# Shaping a nanobody for a bacterial endonuclease

The target, a putative bacterial endonuclease: MNFRCKIGEIDIIGKDKDTLVFYEVKYRSSDYMGSPKEAINTHKIHKICRVSDFYRLINKIDENTKIRFDVISIKGEEIEWIKNAFEYI

The starting nanobody: QVQLVESGGGLVQAGDSLTLSCAASGRIDDSWRLGWFRQHPGKEREFVASILWANGDAYYADSVKGRFTISRDDVKNMVYLQMNSLKPEDTAVYYCAALRLTPGRMTFSRLGYWGQGTQVTVSS

In silico complex, binder last:
């Protein structure tokens, strides 16, 4: 992560080598019993993908640039970074 | 390779406010998470609050939500804990902690850098 930005539905945008990465950050209370890897619903995924399309358009990102969607899940002191958490749709 | 120094602790009365500061030396960038923990006498350290360096988003333990605020100054490499409406049960040694993010699961307890702590005492 070497990019400090929040655009619409995307919490963090950064680069991992030659890959453009869009991060979704999920917060859970300390008494949350569900899995940190709990899937993001399809409506949220569509919204994130559309914001990524807008970001790439505005910043004139080459269409051949690799992109990836990651999730950062936070619960109390615990944090999990999940690479490739969902596919572009 | 990160050093943390807390300051601002002291003796206050119930209902008072107090601001803790944490100076971080070393490189803190968007791949870091910083936070505050506290240790009550005879107890294990417990999570209080944390902040993602990348975007400044904050997260709190339920016991302090609404009373405590964590913030950062990314130019000065400072982290603050504003503590309002202090109660005797907030009496503890408060620790600043830093955690560098890598893929996978991490905790401050296992992989964090820690300061020496600052005493906060709240009298009734």

The site spans several target strands, including Ile12, Val25, Tyr27 and the stretch from Glu78 to Trp81, plus the loop at Gly76 and Glu77. Numbering runs sequentially along each chain, without an antibody scheme. All structures and outcomes here are computed, not measured.

Each round applies swaps to the incumbent, the best nanobody so far.

## CDR3 and the neighboring loops

What happens to binding when the nanobody carries L101I/P103M/S109P? It probably deteriorates sharply. In the starting CDR3, Leu101 rests on target Ile79, Pro103 meets target Trp81 and Lys83, and Ser109 hydrogen-bonds to target Glu77 through backbone and side chain. Proline lacks both an amide hydrogen and a hydroxyl, which may be why the variant has no reliable placement.

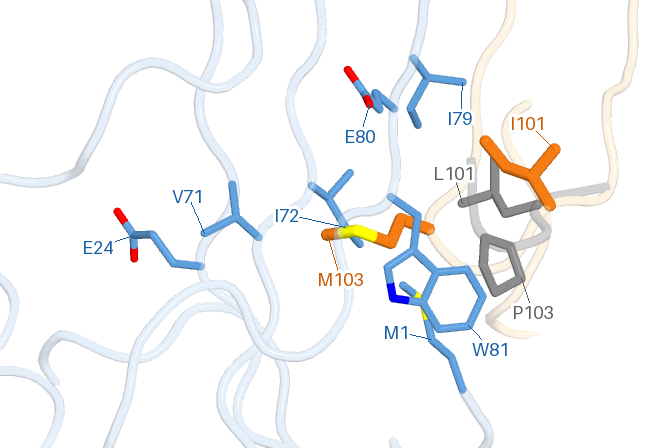
P103M and L101I overlaid on the incumbent's pose near target Ile79 and Trp81, with old side chains gray, new ones orange and target residues blue. Each close-up shows one of several predicted models, with close polar atoms joined by dashes; the text goes by what most predictions agree on, which may be fewer bonds.

Is D30Y/L52I/T102V likely to harm binding? Yes, likely severely. Asp30 in CDR1 touches target Asn2, Leu52 in CDR2 sits against target Val25 and Ile74, and Thr102 in CDR3 grazes target Trp81. Isoleucine's branching may fit that hydrophobic patch poorly, but there is no trustworthy pose to check.

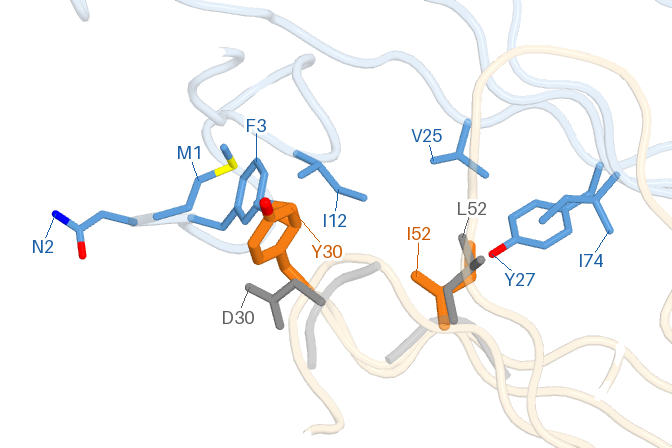
L52I and D30Y near target Asn2, Val25 and Ile74.

Should we worry about D57V/G104I/F108Y? Yes, binding is predicted to worsen greatly, with no convincing pose. Replacing Asp57 in CDR2 removes a negative charge near target Asp11, seemingly a benefit. However, Gly104 pairs backbones with target Trp81 and Phe108 lies against target Glu77, so added bulk may disturb CDR3.

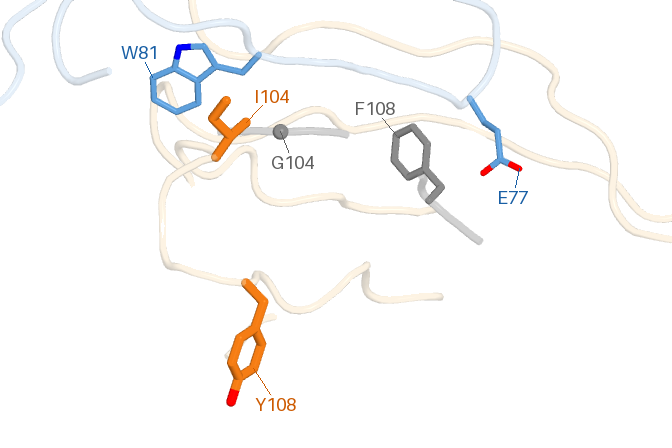
G104I and F108Y overlaid near target Glu77 and Trp81.

Does L52F/G104Q improve, impair or maintain binding? It likely impairs it badly, leaving the placement uncertain. A ring at 52 could crowd target Val25, while glutamine may resist a backbone shape that glycine adopts easily.

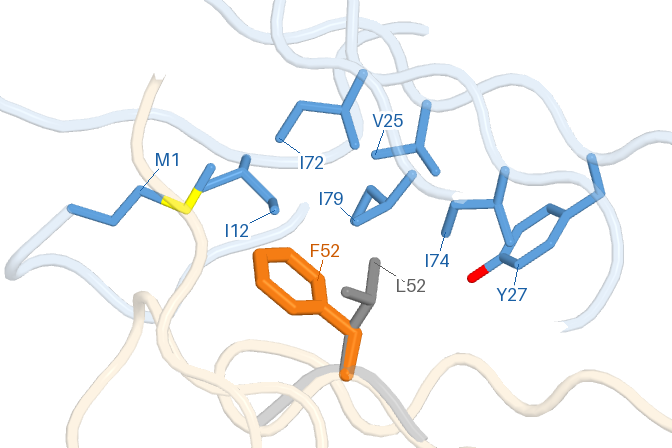
L52F overlaid near target Val25 and Ile74.

Will the L99F/L101M/R105E variant bind worse? Yes, far worse in the prediction, with no dependable pose. In CDR3, Leu99 skims target Ile79 and Leu101 presses against it. Arg105 forms a salt bridge with target Glu78 and touches target Glu80, so glutamate plausibly turns attraction into repulsion.

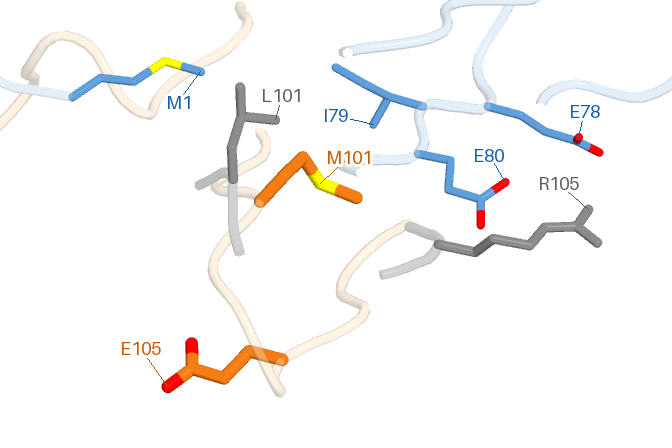
L101M and R105E overlaid near target Glu78, Ile79 and Glu80.

What about R33H/G104N? Predicted binding falls steeply, and no clear pose emerges. Arg33 in CDR1 hydrogen-bonds to the backbone of target Gly76 and Glu77. Histidine has less reach, but losing Gly104 could equally explain the result.

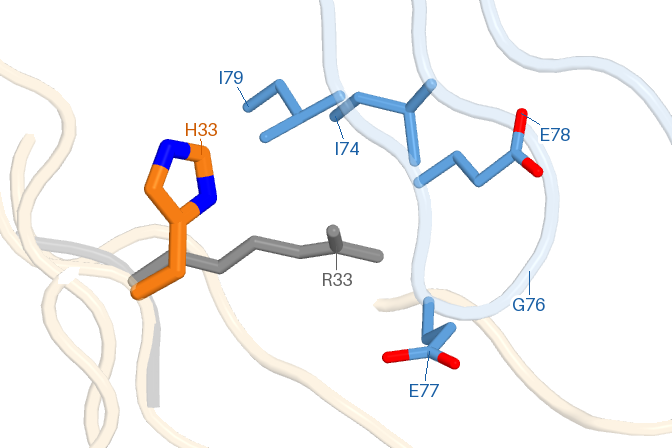
R33H overlaid near target Gly76, Glu77 and Ile79.

What happens with D57S/G104L/S109R? Binding probably deteriorates drastically. Gly104 is replaced again, and a long arginine supplants the small serine bonded to target Glu77. Fit may matter more there than opposite charge, though the new contacts cannot be trusted.

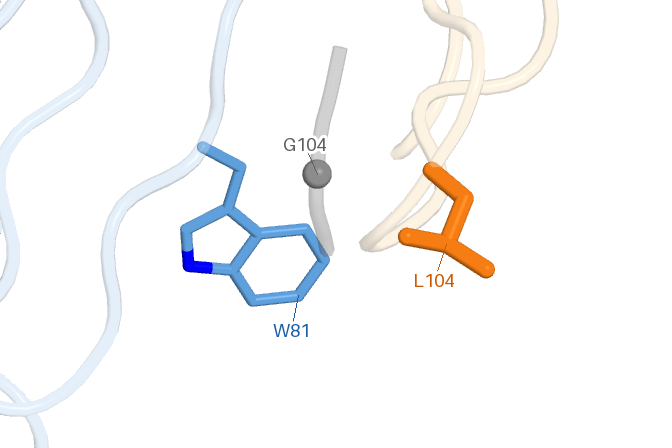
G104L overlaid beside target Trp81.

Is N55K/G104Y likely to be harmful? Yes, very likely a large setback is the wrong way to picture certainty here, but the predicted loss is large. Asn55 in CDR2 leans on target Ile12, and where lysine would sit is unresolved. Every Gly104 replacement so far accompanies a steep drop, which implicates that position without isolating it.

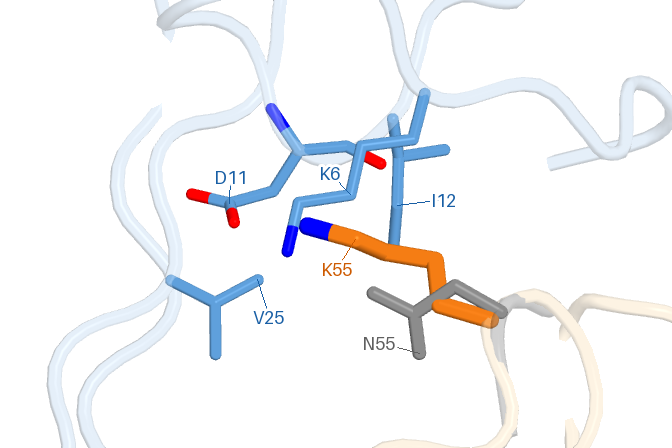
N55K overlaid near target Asp11 and Ile12.

## Around the target's Tyr27 and Asp11

Is Y59I/R105L/F108L cause for concern? Yes, binding is predicted to weaken greatly, with no settled pose. Tyr59 in CDR2 covers target Tyr27, Ile74 and Gly76 and hydrogen-bonds to the backbone of target Arg28. Isoleucine lacks its ring and hydroxyl, while the leucines remove a charge and another ring from CDR3.

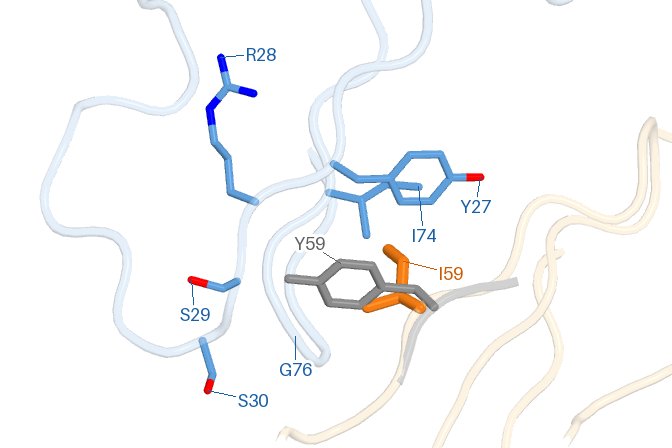
Y59I overlaid near target Tyr27, Arg28 and Ile74.

Does D57N/T102R help, hurt or maintain binding? It likely helps, and this variant becomes the incumbent. Neutral Asn57 lightly touches target Asp11 and Tyr27, plausibly relieving repulsion between the two aspartates. Arg102 only brushes target Trp81, as threonine did, while Arg105 gains packing against target Glu78. Charge relief is an attractive explanation, but neither swap is tested alone.

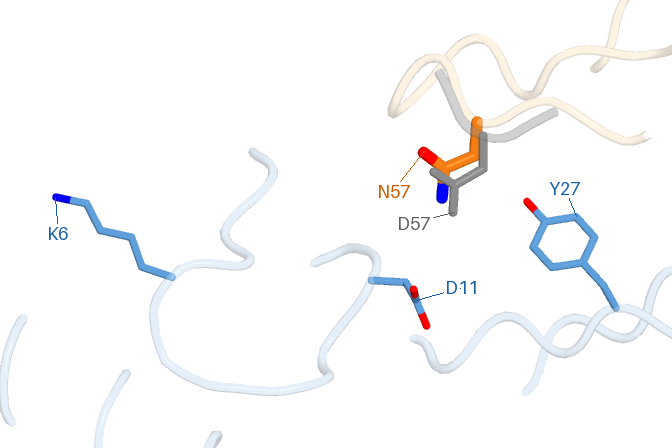
D57N near target Lys6, Asp11 and Tyr27.

## The target's acidic strand and N-terminus

Will L52V/R105G/S109R bind worse than this incumbent? Yes, it is expected to bind much worse, and cannot be placed reliably. Valine shortens the reach toward target Val25, glycine removes the salt bridge to target Glu78, and arginine may crowd target Glu77.

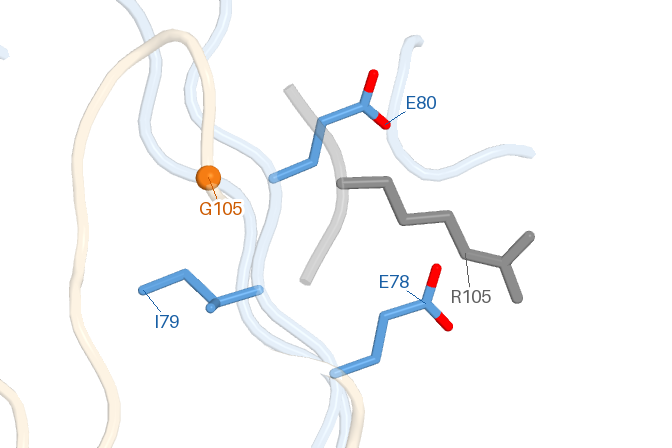
R105G overlaid near target Glu78 and Glu80.

And D30S/A58K/R102I? It impairs predicted binding. Asp30 has no stable contact in the incumbent, whereas Ser30 hydrogen-bonds to the backbone of target Met1. However, Lys58 in CDR2 loses alanine's faint touch on target Tyr27, and Arg105 slips off target Glu80. Ile102 still just grazes target Trp81. An added hydrogen bond does not guarantee a better interface.

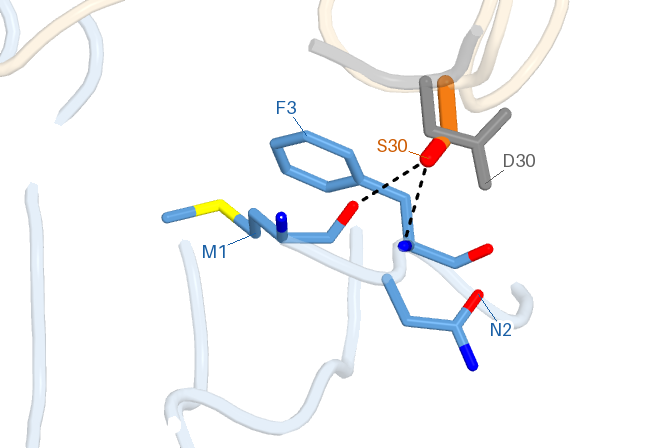
D30S near target Met1, Asn2 and Phe3.

What does P103G/M106L do to binding? It probably weakens it greatly. Gly103 only skims target Trp81 and Lys83, where proline sat snugly. Leu106 keeps the backbone hydrogen bond to target Ile79 but loses methionine's packing there. Backbone pairing apparently needs support from side chains.

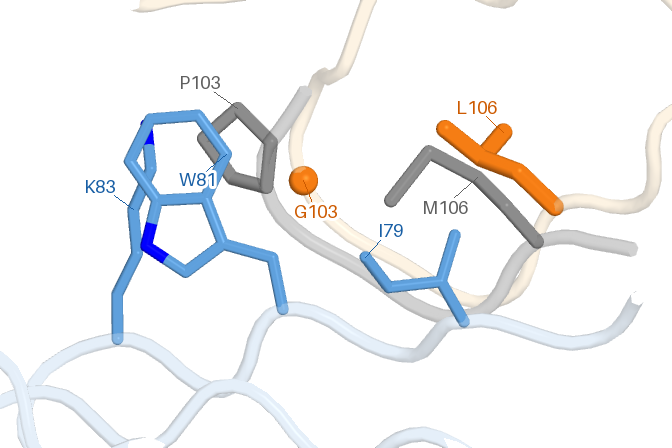
M106L and P103G near target Ile79, Trp81 and Lys83.

Is L52K/L101F/R105K likely to do harm? Yes, the predicted damage is heavy, and the pose is unresolved. Lys52 brings charge to the hydrophobic patch at target Val25, and Phe101 may be too bulky beside target Ile79. Lys105 keeps the positive charge but lacks arginine's broad hydrogen-bonding group.

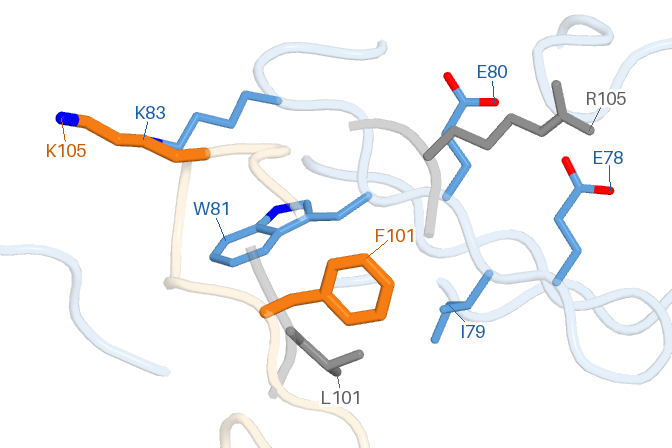
R105K and L101F overlaid near target Glu78, Ile79 and Glu80.

## From the target's Ile12 to its Glu77 loop

Should N55D/T107S/R110E worry us? No, it is predicted to enhance binding, and all three swaps carry forward. Asp55 stays against target Ile12 and adds a hydrogen bond to target Tyr27, whose hydroxyl suits a carboxylate. In CDR3, Ser107 retains threonine's contacts with target Glu77 and Glu78, while position 110 has no lasting contact either way.

Elsewhere, Asn57 settles against target Tyr27 and Arg33 bonds to the backbone of target Glu78. Leu52 loses its packing on target Ile74, as does Arg105 on target Glu78, so the gain may reflect a broader adjustment.

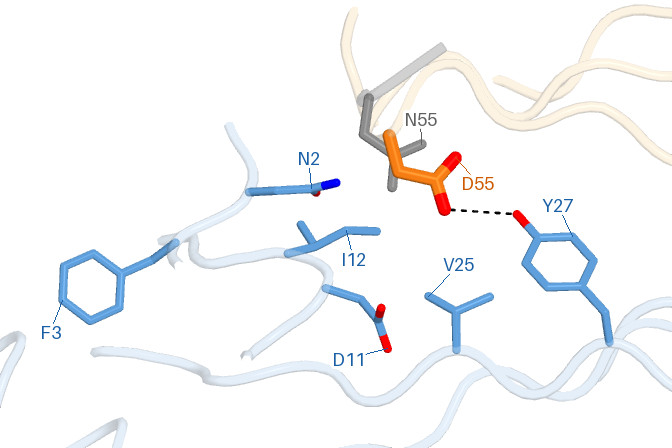
N55D near target Asp11, Ile12 and Tyr27.

Does P103A/M106T/F108I strengthen, weaken or preserve binding? It likely weakens it severely, leaving no credible pose. All three side chains shrink, plausibly loosening CDR3's hold on target Trp81, Ile79 and Glu77.

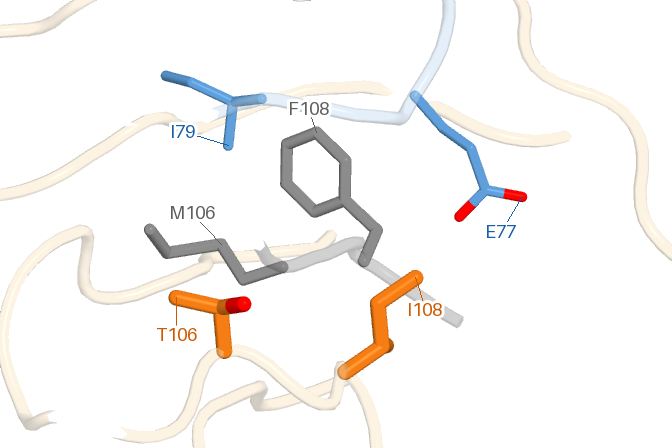
M106T and F108I overlaid near target Glu77 and Ile79.

Is L52F/F108K/S109N going to bind worse? Yes, modelled binding is far worse and the placement doubtful. Phenylalanine again adds bulk by target Val25. Around target Glu77, lysine offers a complementary charge, but the ring and hydroxyl that contacted it are gone.

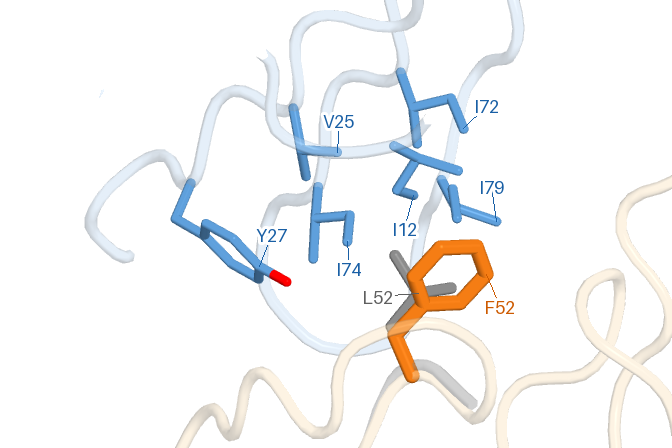
L52F overlaid near target Ile12, Val25 and Tyr27.

How about R33I/D55N/S109T? It improves predicted binding and becomes the incumbent. Ile33 trades arginine's hydrogen bonds to the target backbone for hydrophobic contact with target Ile79. The restored Asn55 bonds to the backbone of target Asp11, leaving target Ile12 and Tyr27. Thr109 keeps a hydroxyl and serine's bonds to target Glu77.

The backbones of Phe108 and framework Tyr60 gain hydrogen bonds to target Glu77 and Tyr27, respectively. Meanwhile, Phe47 leaves target Glu77, Asn57 stops packing on target Tyr27, and Tyr59 loses its bond to target Arg28. No single swap can claim the gain.

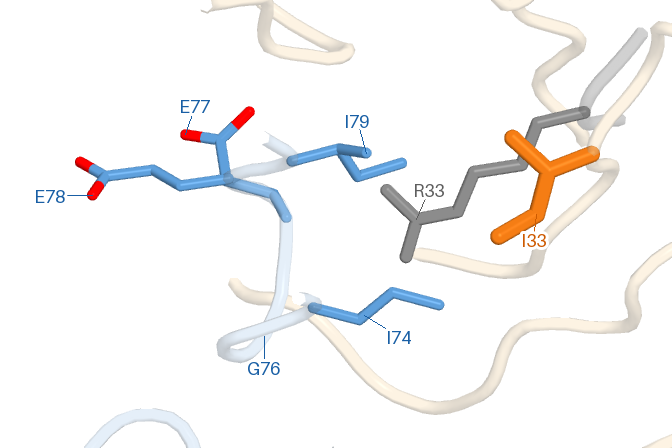
R33I near target Gly76, Glu77 and Ile79.

## What the target wants

This last incumbent is the best design overall, carrying R33I/D57N/T102R/T107S/S109T/R110E. It is predicted to bind far better than the start, with moderate confidence in its interface.

Its sequence: QVQLVESGGGLVQAGDSLTLSCAASGRIDDSWILGWFRQHPGKEREFVASILWANGNAYYADSVKGRFTISRDDVKNMVYLQMNSLKPEDTAVYYCAALRLRPGRMSFTELGYWGQGTQVTVSS

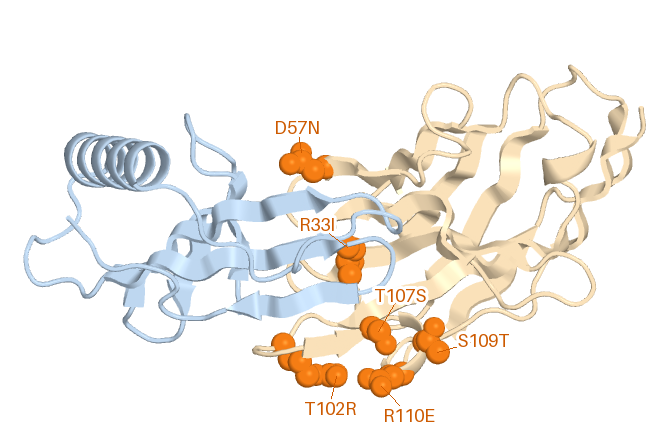
The final complex, with the target pale blue, the nanobody pale orange and side chains that differ from the start as orange spheres.

The predictions favor a CDR3 that pairs backbones with the target: binder Gly104, Met106 and Phe108 against target Trp81, Ile79 and Glu77. They favor keeping that glycine, with packing from binder Leu101, Pro103, Met106 and Phe108, and a small hydroxyl side chain at 109. Arg105 remains against target Glu80, although its salt bridge is not among the final contacts.

Elsewhere on the binder, they favor leucine at 52 against target Val25, tyrosine at 59 against target Tyr27 and Ile74, and neutral asparagine at 57. Position 55 accepts asparagine or aspartate, and 33 accepts a hydrophobic isoleucine.

They disfavor designs that enlarge Gly104, reshape Leu52, replace Arg105 or trim CDR3's packing side chains. Because the swaps always come in groups, each of these preferences remains an inference.